# Mutating a minibinder against a DUF1643 domain-containing protein

The target was a DUF1643 domain-containing protein.

Target sequence: MEKSATISECGRYRYLLLRHWDAYCYALPVCMLNPSTADDQNDDPTIRELIHFAKLWGYGGLHIVNLCAFRASHPADMQAASDPVGPENNRYLREALDYARFHDTPMLAAWGDGGAFNARETWMCSKAAHHSVDLACLGITKGDHPKHPMSRGKNRIPRDQQPIMWRKVRDASMGWVD

Starting binder: MSRRLREALERQSEEFQERILRAMEAGRKGPYELFLALMEIIENLDVEEDEVFRIGRIVLRELRRER

Folding the sequences together gives this model.
Amino acid sequence: MEKSATISECGRYRYLLLRHWDAYCYALPVCMLNPSTADDQNDDPTIRELIHFAKLWGYGGLHIVNLCAFRASHPADMQAASDPVGPENNRYLREALDYARFHDTPMLAAWGDGGAFNARETWMCSKAAHHSVDLACLGITKGDHPKHPMSRGKNRIPRDQQPIMWRKVRDASMGWVD
Amino acid sequence: MSRRLREALERQSEEFQERILRAMEAGRKGPYELFLALMEIIENLDVEEDEVFRIGRIVLRELRRER
Repeated sequence: MEKSATISECGRYRYLLLRHWDAYCYALPVCMLNPSTADDQNDDPTIRELIHFAKLWGYGGLHIVNLCAFRASHPADMQAASDPVGPENNRYLREALDYARFHDTPMLAAWGDGGAFNARETWMCSKAAHHSVDLACLGITKGDHPKHPMSRGKNRIPRDQQPIMWRKVRDASMGWVD
Repeated sequence: MSRRLREALERQSEEFQERILRAMEAGRKGPYELFLALMEIIENLDVEEDEVFRIGRIVLRELRRER
């Protein structure tokens, strides 16, 4: 499996995480809330779960970006950072949407209830629509947010879960507003 | 080069054609390398993104046939 990560010079931001196991197939584009401990060589439990679903759905890799690029194990630490999003993160988010557009694949939204922070979910849904990219998810929380891969309890995700279309593309002529 | 790719390129500038052929070579490593090369074309030439991606998908199909 090929592995890489794009981490800021100061080490506080991870803008991109790549995994690839089948060179003949494109990667699943994924948007999470914020990065945790995974880097160019190491996978955390969340990344291993995403690998499982991407393989199940026939993708050859992962192309992972985040609503906020600040590296933290807990969302509260990310929210307390002076710049949770990161100075280059919106560029990497737009490039991931271009990747999804090129391969004519949905992007998996998997940021959980925390995506409401700093209007990031709204921003990302708007950009996906602008790029003509559908957003899929693993399920929808009670708060109407896409489930995190490690959801537990009532939000637990079946091991055979198929992607659910959560936000479908509309063009400007159809009056997309949210 | 397939007929489909040749037809897609024949109405394009010579520079665009050269850049697509270089992108195809980069894409022999994999789909992400092809994608990056196509994004470089979009950034450096006055061409429509949708047209670059349309031709890029033809290139991707061609690369699959070589395997």

All structures and outcomes described here were computed rather than measured.

## Round 1: Y32S, E49I and F53H

Together, Y32S, E49I and F53H in the binder were expected to lower affinity sharply. Binder Tyr32, on helix 3, had rested against target Leu18, His63 and Tyr99. On helix 4, Phe53 had lain against target Arg101 and Phe102, and Glu49 near the similarly charged target Asp98. The variant could not be placed reliably, perhaps because replacing two large rings outweighed any relief of repulsion. The starting design remained the template, the best design so far on which each round built.

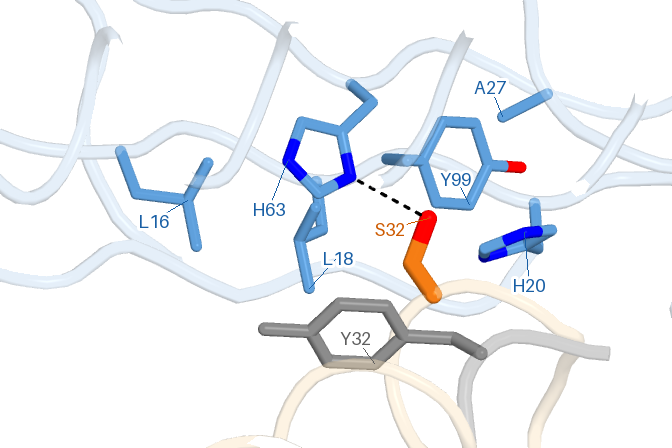
Y32S near target Leu18, His63 and Tyr99, with the old side chain in gray, the new one in orange and target residues in blue. In every panel, a dashed line is a polar contact in that particular model; a bond that most other predictions lack is treated as absent in the text.

## Round 2: G56F

Predicted affinity for the G56F variant fell steeply. Binder Gly56, on helix 4, had only grazed target Phe102, and the variant had no dependable binding position. Glycine has just a hydrogen for a side chain, so there may have been no room for a ring. The mutation was dropped.

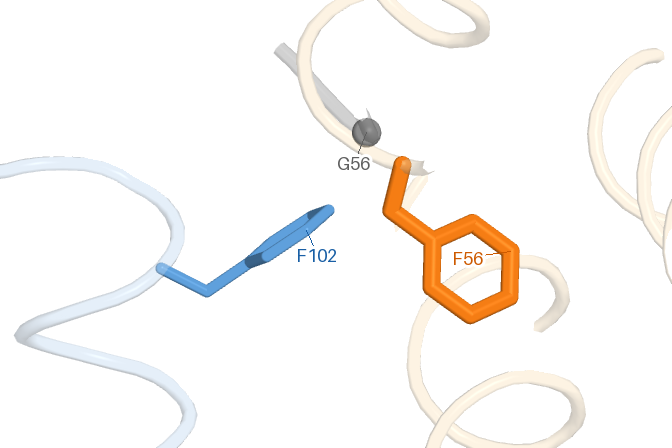
G56F beside target Phe102.

## Round 3: Y32F, F53Y and R67E

With Y32F, F53Y and R67E, interaction was predicted to be strongly disfavoured. The binder lost a hydroxyl at position 32, gained one at 53, and reversed the charge of its terminal Arg67, which had leaned on target Tyr24. No convincing complex emerged, and no single mutation could be blamed. The template stood.

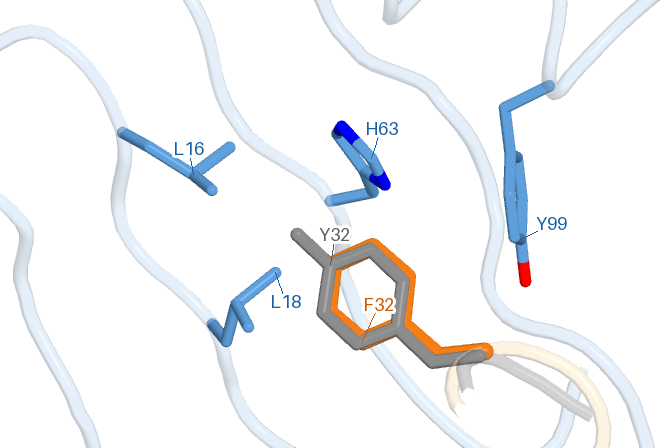
Y32F with target Leu16, Leu18, His63 and Tyr99.

## Round 4: E18R, P31V and D50E

Modelled binding with E18R, P31V and D50E went up greatly. On binder helix 3, Pro31 had touched target Tyr26. Val31 kept that contact, added target Tyr24 in the same loop, and formed a backbone-to-backbone hydrogen bond with target Ala23. Valine has the backbone NH that proline lacks, which could explain the new bond.

On helix 4, Asp50 had formed a salt bridge with target Arg101, whereas Glu50 found no lasting partner. Binder position 18, on helix 2, had none before or after. The contacts pointed to P31V, but it was never tested alone. All three mutations entered the template.

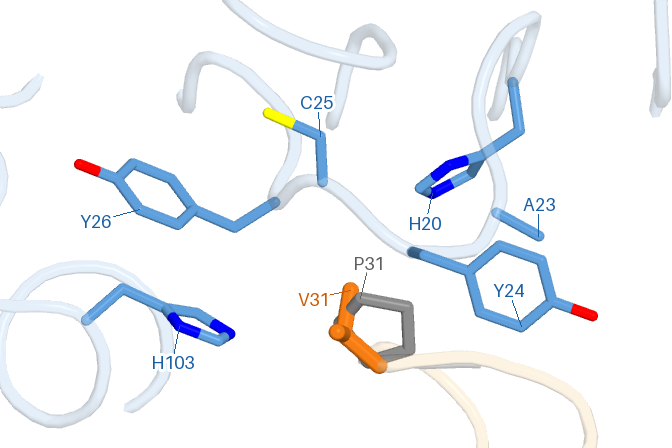
P31V beside target Ala23, Tyr24 and Tyr26.

## Round 5: E51D

E51D in the binder was expected to cut affinity severely. Glu51, on helix 4, had made no consistent contact with the target, yet shortening it by one carbon left the binder's placement uncertain. The contacts did not explain this, and Glu51 stayed.

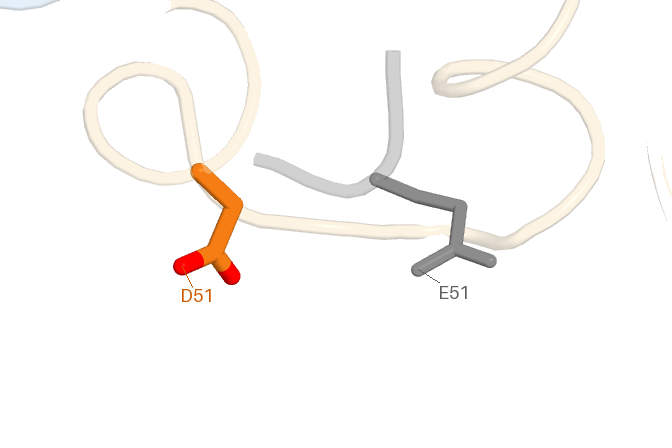
E51D overlaid on the template's pose, with no target residue near enough to draw.

## Round 6: Y32F, F53V and R57W

Predicted affinity for the Y32F, F53V and R57W variant dropped far below the template's. Binder Tyr32 had contacted target Leu18 and Tyr99, and binder Phe53 had contacted target Asp98 and Phe102. Arg57, on binder helix 4, had lain against target Phe102 and hydrogen-bonded to the backbone there and at Arg101. Tryptophan probably could not copy arginine's flexible reach, although the variant gave no reliable complex in which to check. None was kept.

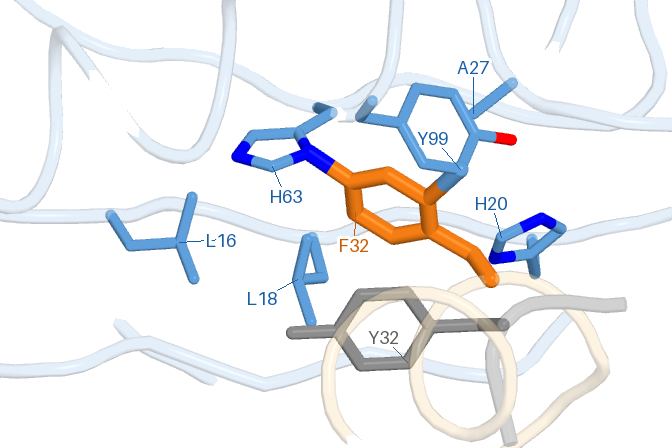
Y32F among target Leu18, His20, His63 and Tyr99.

## Round 7: V31I, L34P and F53M

Under V31I, L34P and F53M, the computed interaction was heavily disfavoured. Binder Val31 had held the target loop, while Leu34 and Phe53 had both met target Phe102. The variant's position was unresolved. Proline tends to break helices, making L34P in helix 3 a plausible but unproven cause. The template was unchanged.

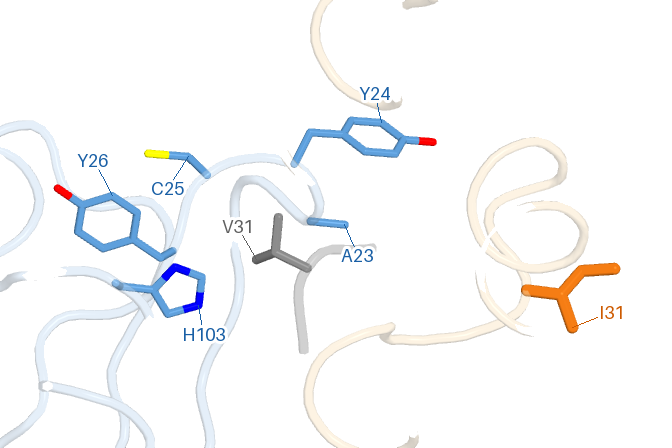
V31I laid onto the template's pose near target Ala23, Tyr24 and Tyr26.

## Round 8: E50W

With E50W, predicted binding went down sharply. Binder Glu50 had no persistent target contact to lose, so the contacts offered no explanation, and the tryptophan variant could not be positioned with confidence. Glu50 was retained.

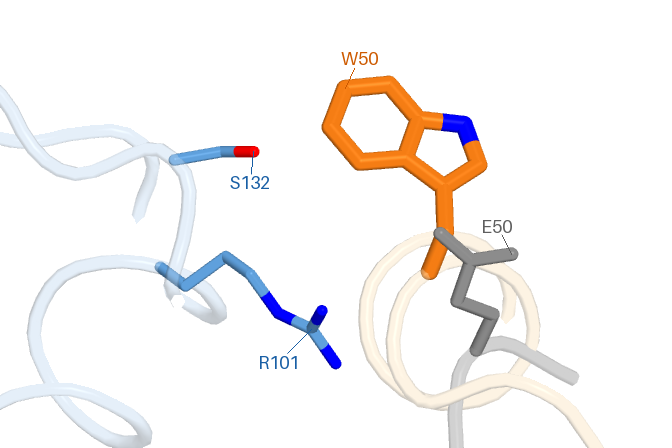
E50W superimposed on the template's pose, with target Arg101 and Ser132.

## Round 9: E50L

E50L in the binder was expected to lower affinity greatly, and it too yielded no trustworthy complex. Two hydrophobic residues of different sizes had now fared poorly where aspartate and glutamate were tolerated. This suggested that charge or polarity mattered at position 50 even without a steady contact. The template kept its glutamate.

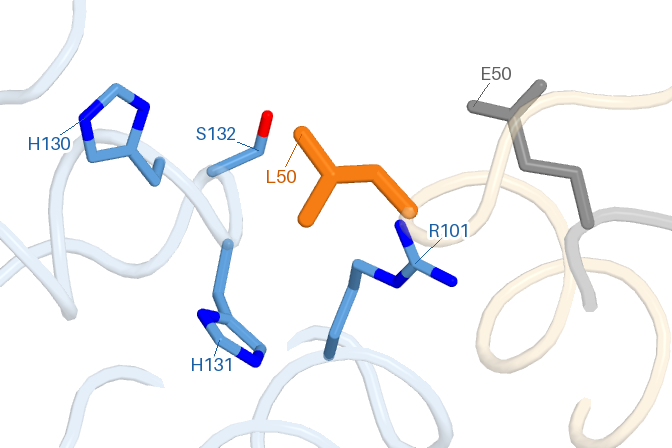
E50L on the template's pose, with target Arg101, His130, His131 and Ser132.

## Round 10: F35V

Predicted affinity for the F35V variant plunged. Binder Phe35, on helix 3, had spread across Asp98, Tyr99 and Phe102 of the target helix, and with valine no clear binding arrangement remained. Valine is probably too short to cover that surface, and its branching near the backbone suits helices less well. Phe35 stayed.

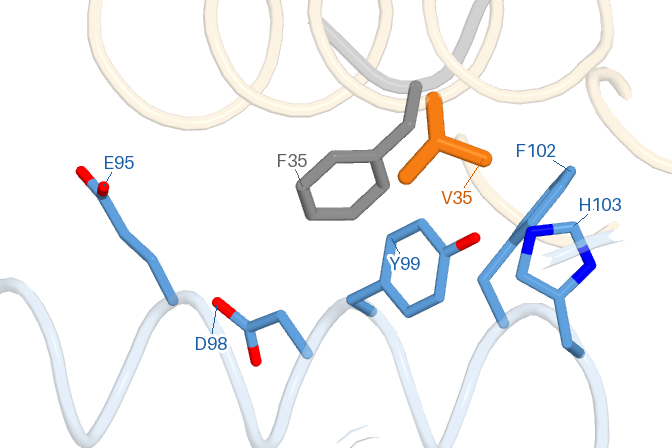
F35V facing target Glu95, Asp98, Tyr99 and Phe102.

## Round 11: R28A, V31S and R54A

With R28A, V31S and R54A, interaction was predicted to be much less favourable. Binder Ser31 preserved the backbone bond to target Ala23 but lost valine's packing against target Tyr24 and Tyr26. On binder helix 2, Arg28 had only brushed Tyr24, whereas Ala28 hydrogen-bonded to it through the backbone. Position 54, on helix 4, had no steady contact either way.

Elsewhere, binder Glu50 gained a salt bridge to target Arg101, and binder Glu43 no longer sat close to the like-charged target Glu95. A loss despite these apparent gains suggested that nonpolar packing at position 31 mattered, though V31S was not isolated. The variant was discarded.

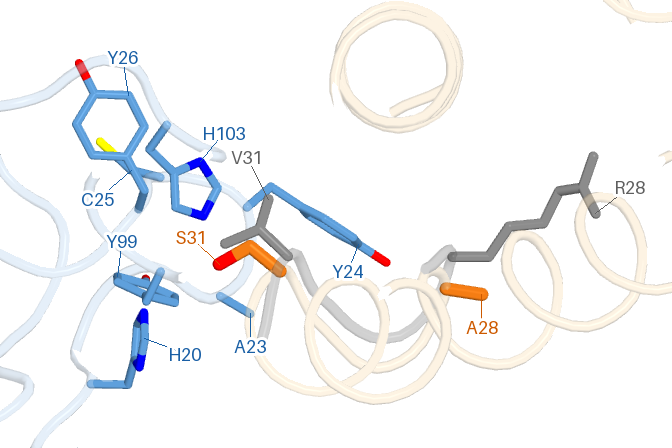
V31S and R28A with target Ala23, Tyr24 and Tyr26.

## Round 12: K29T, M39Q and F53L

Computed binding with K29T, M39Q and F53L went down by a wide margin. Binder Lys29, on helix 2, had skimmed target Ala23 and Tyr24, while Met39, on helix 3, had joined Phe53 against target Asp98. A more polar residue at 39 or the missing ring at 53 could have loosened this packing, but the variant's placement was too uncertain to tell. The template stood.

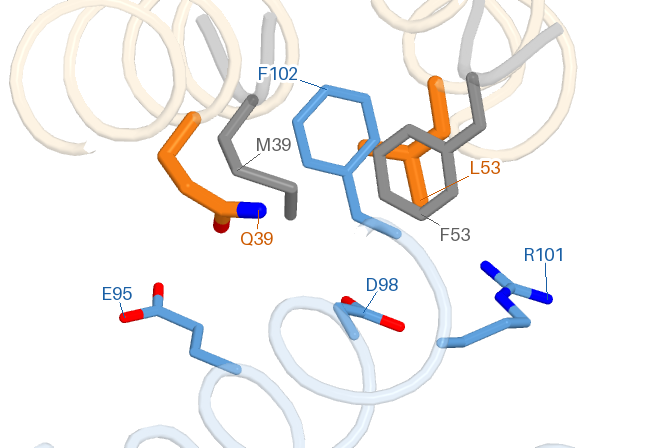
F53L and M39Q near target Glu95, Asp98, Arg101 and Phe102.

## Round 13: E49R, F53V and R64D

E49R, F53V and R64D, all on binder helix 4, were expected to weaken affinity drastically. E49R reversed a negative charge near target Asp98, F53V removed the ring beside target Phe102, and R64D replaced a residue in glancing contact with target Tyr26. No credible complex formed, and the three effects could not be separated. None was carried forward from this round.

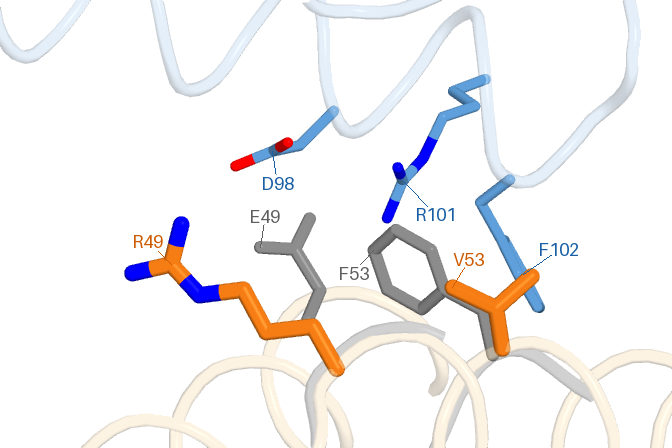
F53V and E49R overlaid on the template's pose, with target Asp98, Arg101 and Phe102.

## Round 14: F53I

Predicted affinity for the F53I variant fell steeply. The packing of binder Phe53 against target Asp98 and Phe102 gave way to an unresolved interface. Isoleucine is also hydrophobic, so phenylalanine's size and flat shape probably mattered. This single mutation suggested that losing Phe53 had also burdened the earlier combinations. Phe53 was kept.

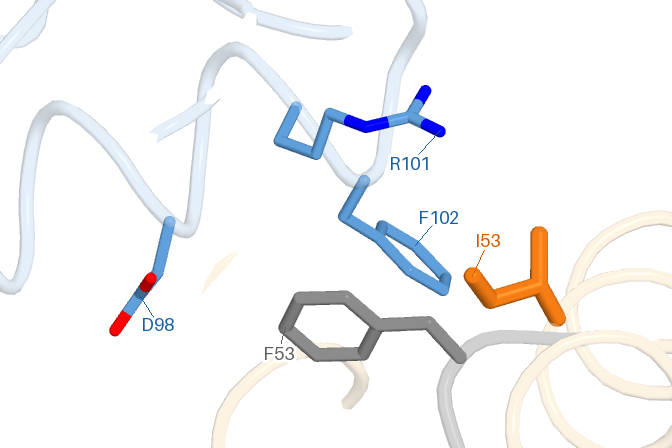
F53I beside target Asp98, Arg101 and Phe102.

## Round 15: E49R

Under E49R alone, interaction was predicted to be favoured. Binder Glu49 had put a negative charge near target Asp98, whereas Arg49 packed against that aspartate and formed a salt bridge with it. Binder Glu50 also gained a salt bridge to target Arg101. Turning repulsion into attraction was the likely reason, a benefit presumably masked by the accompanying mutations in round 13. E49R joined the template.

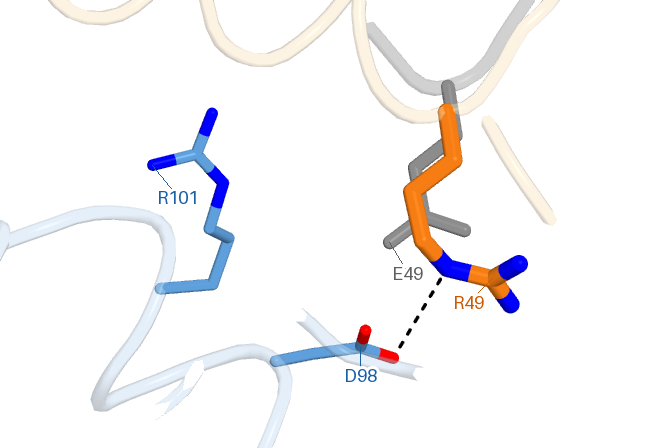
E49R with target Asp98 and Arg101.

## Round 16: M39F

With M39F, modelled binding went down sharply. Binder Met39 had packed against target Asp98, but Phe39 met target Glu95 instead. A flexible, nonpolar chain may fit here better than either a rigid ring or the polar glutamine included in round 12. Met39 stayed.

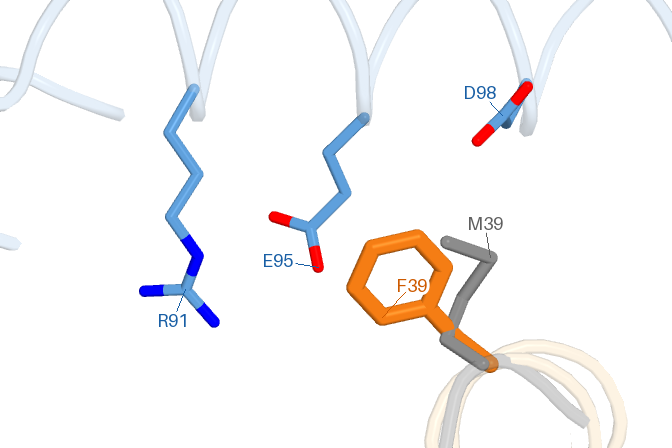
M39F near target Arg91, Glu95 and Asp98.

## The resulting design

The best design came from round 15. It carried E18R, P31V, E49R and D50E, had a confidently modelled interface, and was predicted to bind far better than the start.

Final binder: MSRRLREALERQSEEFQRRILRAMEAGRKGVYELFLALMEIIENLDVEREEVFRIGRIVLRELRRER

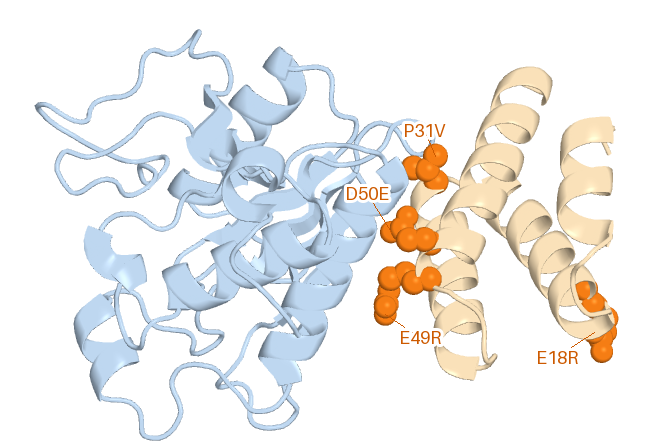
The final complex, with the target in pale blue, the binder in pale orange and side chains that differ from the start as orange spheres.

## What the target wanted from a binder

The predictions favoured a hydrophobic cluster around target Phe102, made of binder Leu34, Phe35, Leu38 and Phe53, with the clearest evidence for the two phenylalanines. Binder Tyr32 covered target Leu18 and Tyr99, and binder Arg57 hydrogen-bonded to the target backbone, though neither was mutated alone. At binder position 31, they appeared to favour valine, which offered the target loop both a backbone NH and nonpolar packing. They also favoured complementary charges, with binder Arg49 opposite target Asp98 and binder Glu50 opposite target Arg101.

Within the binder, the predictions argued against smaller branched residues at 35 and 53, phenylalanine at 39 or 56, hydrophobic residues at 50 and, less certainly, proline at 34. They also favoured leaving Glu51 alone, even though it made no steady contact with the target.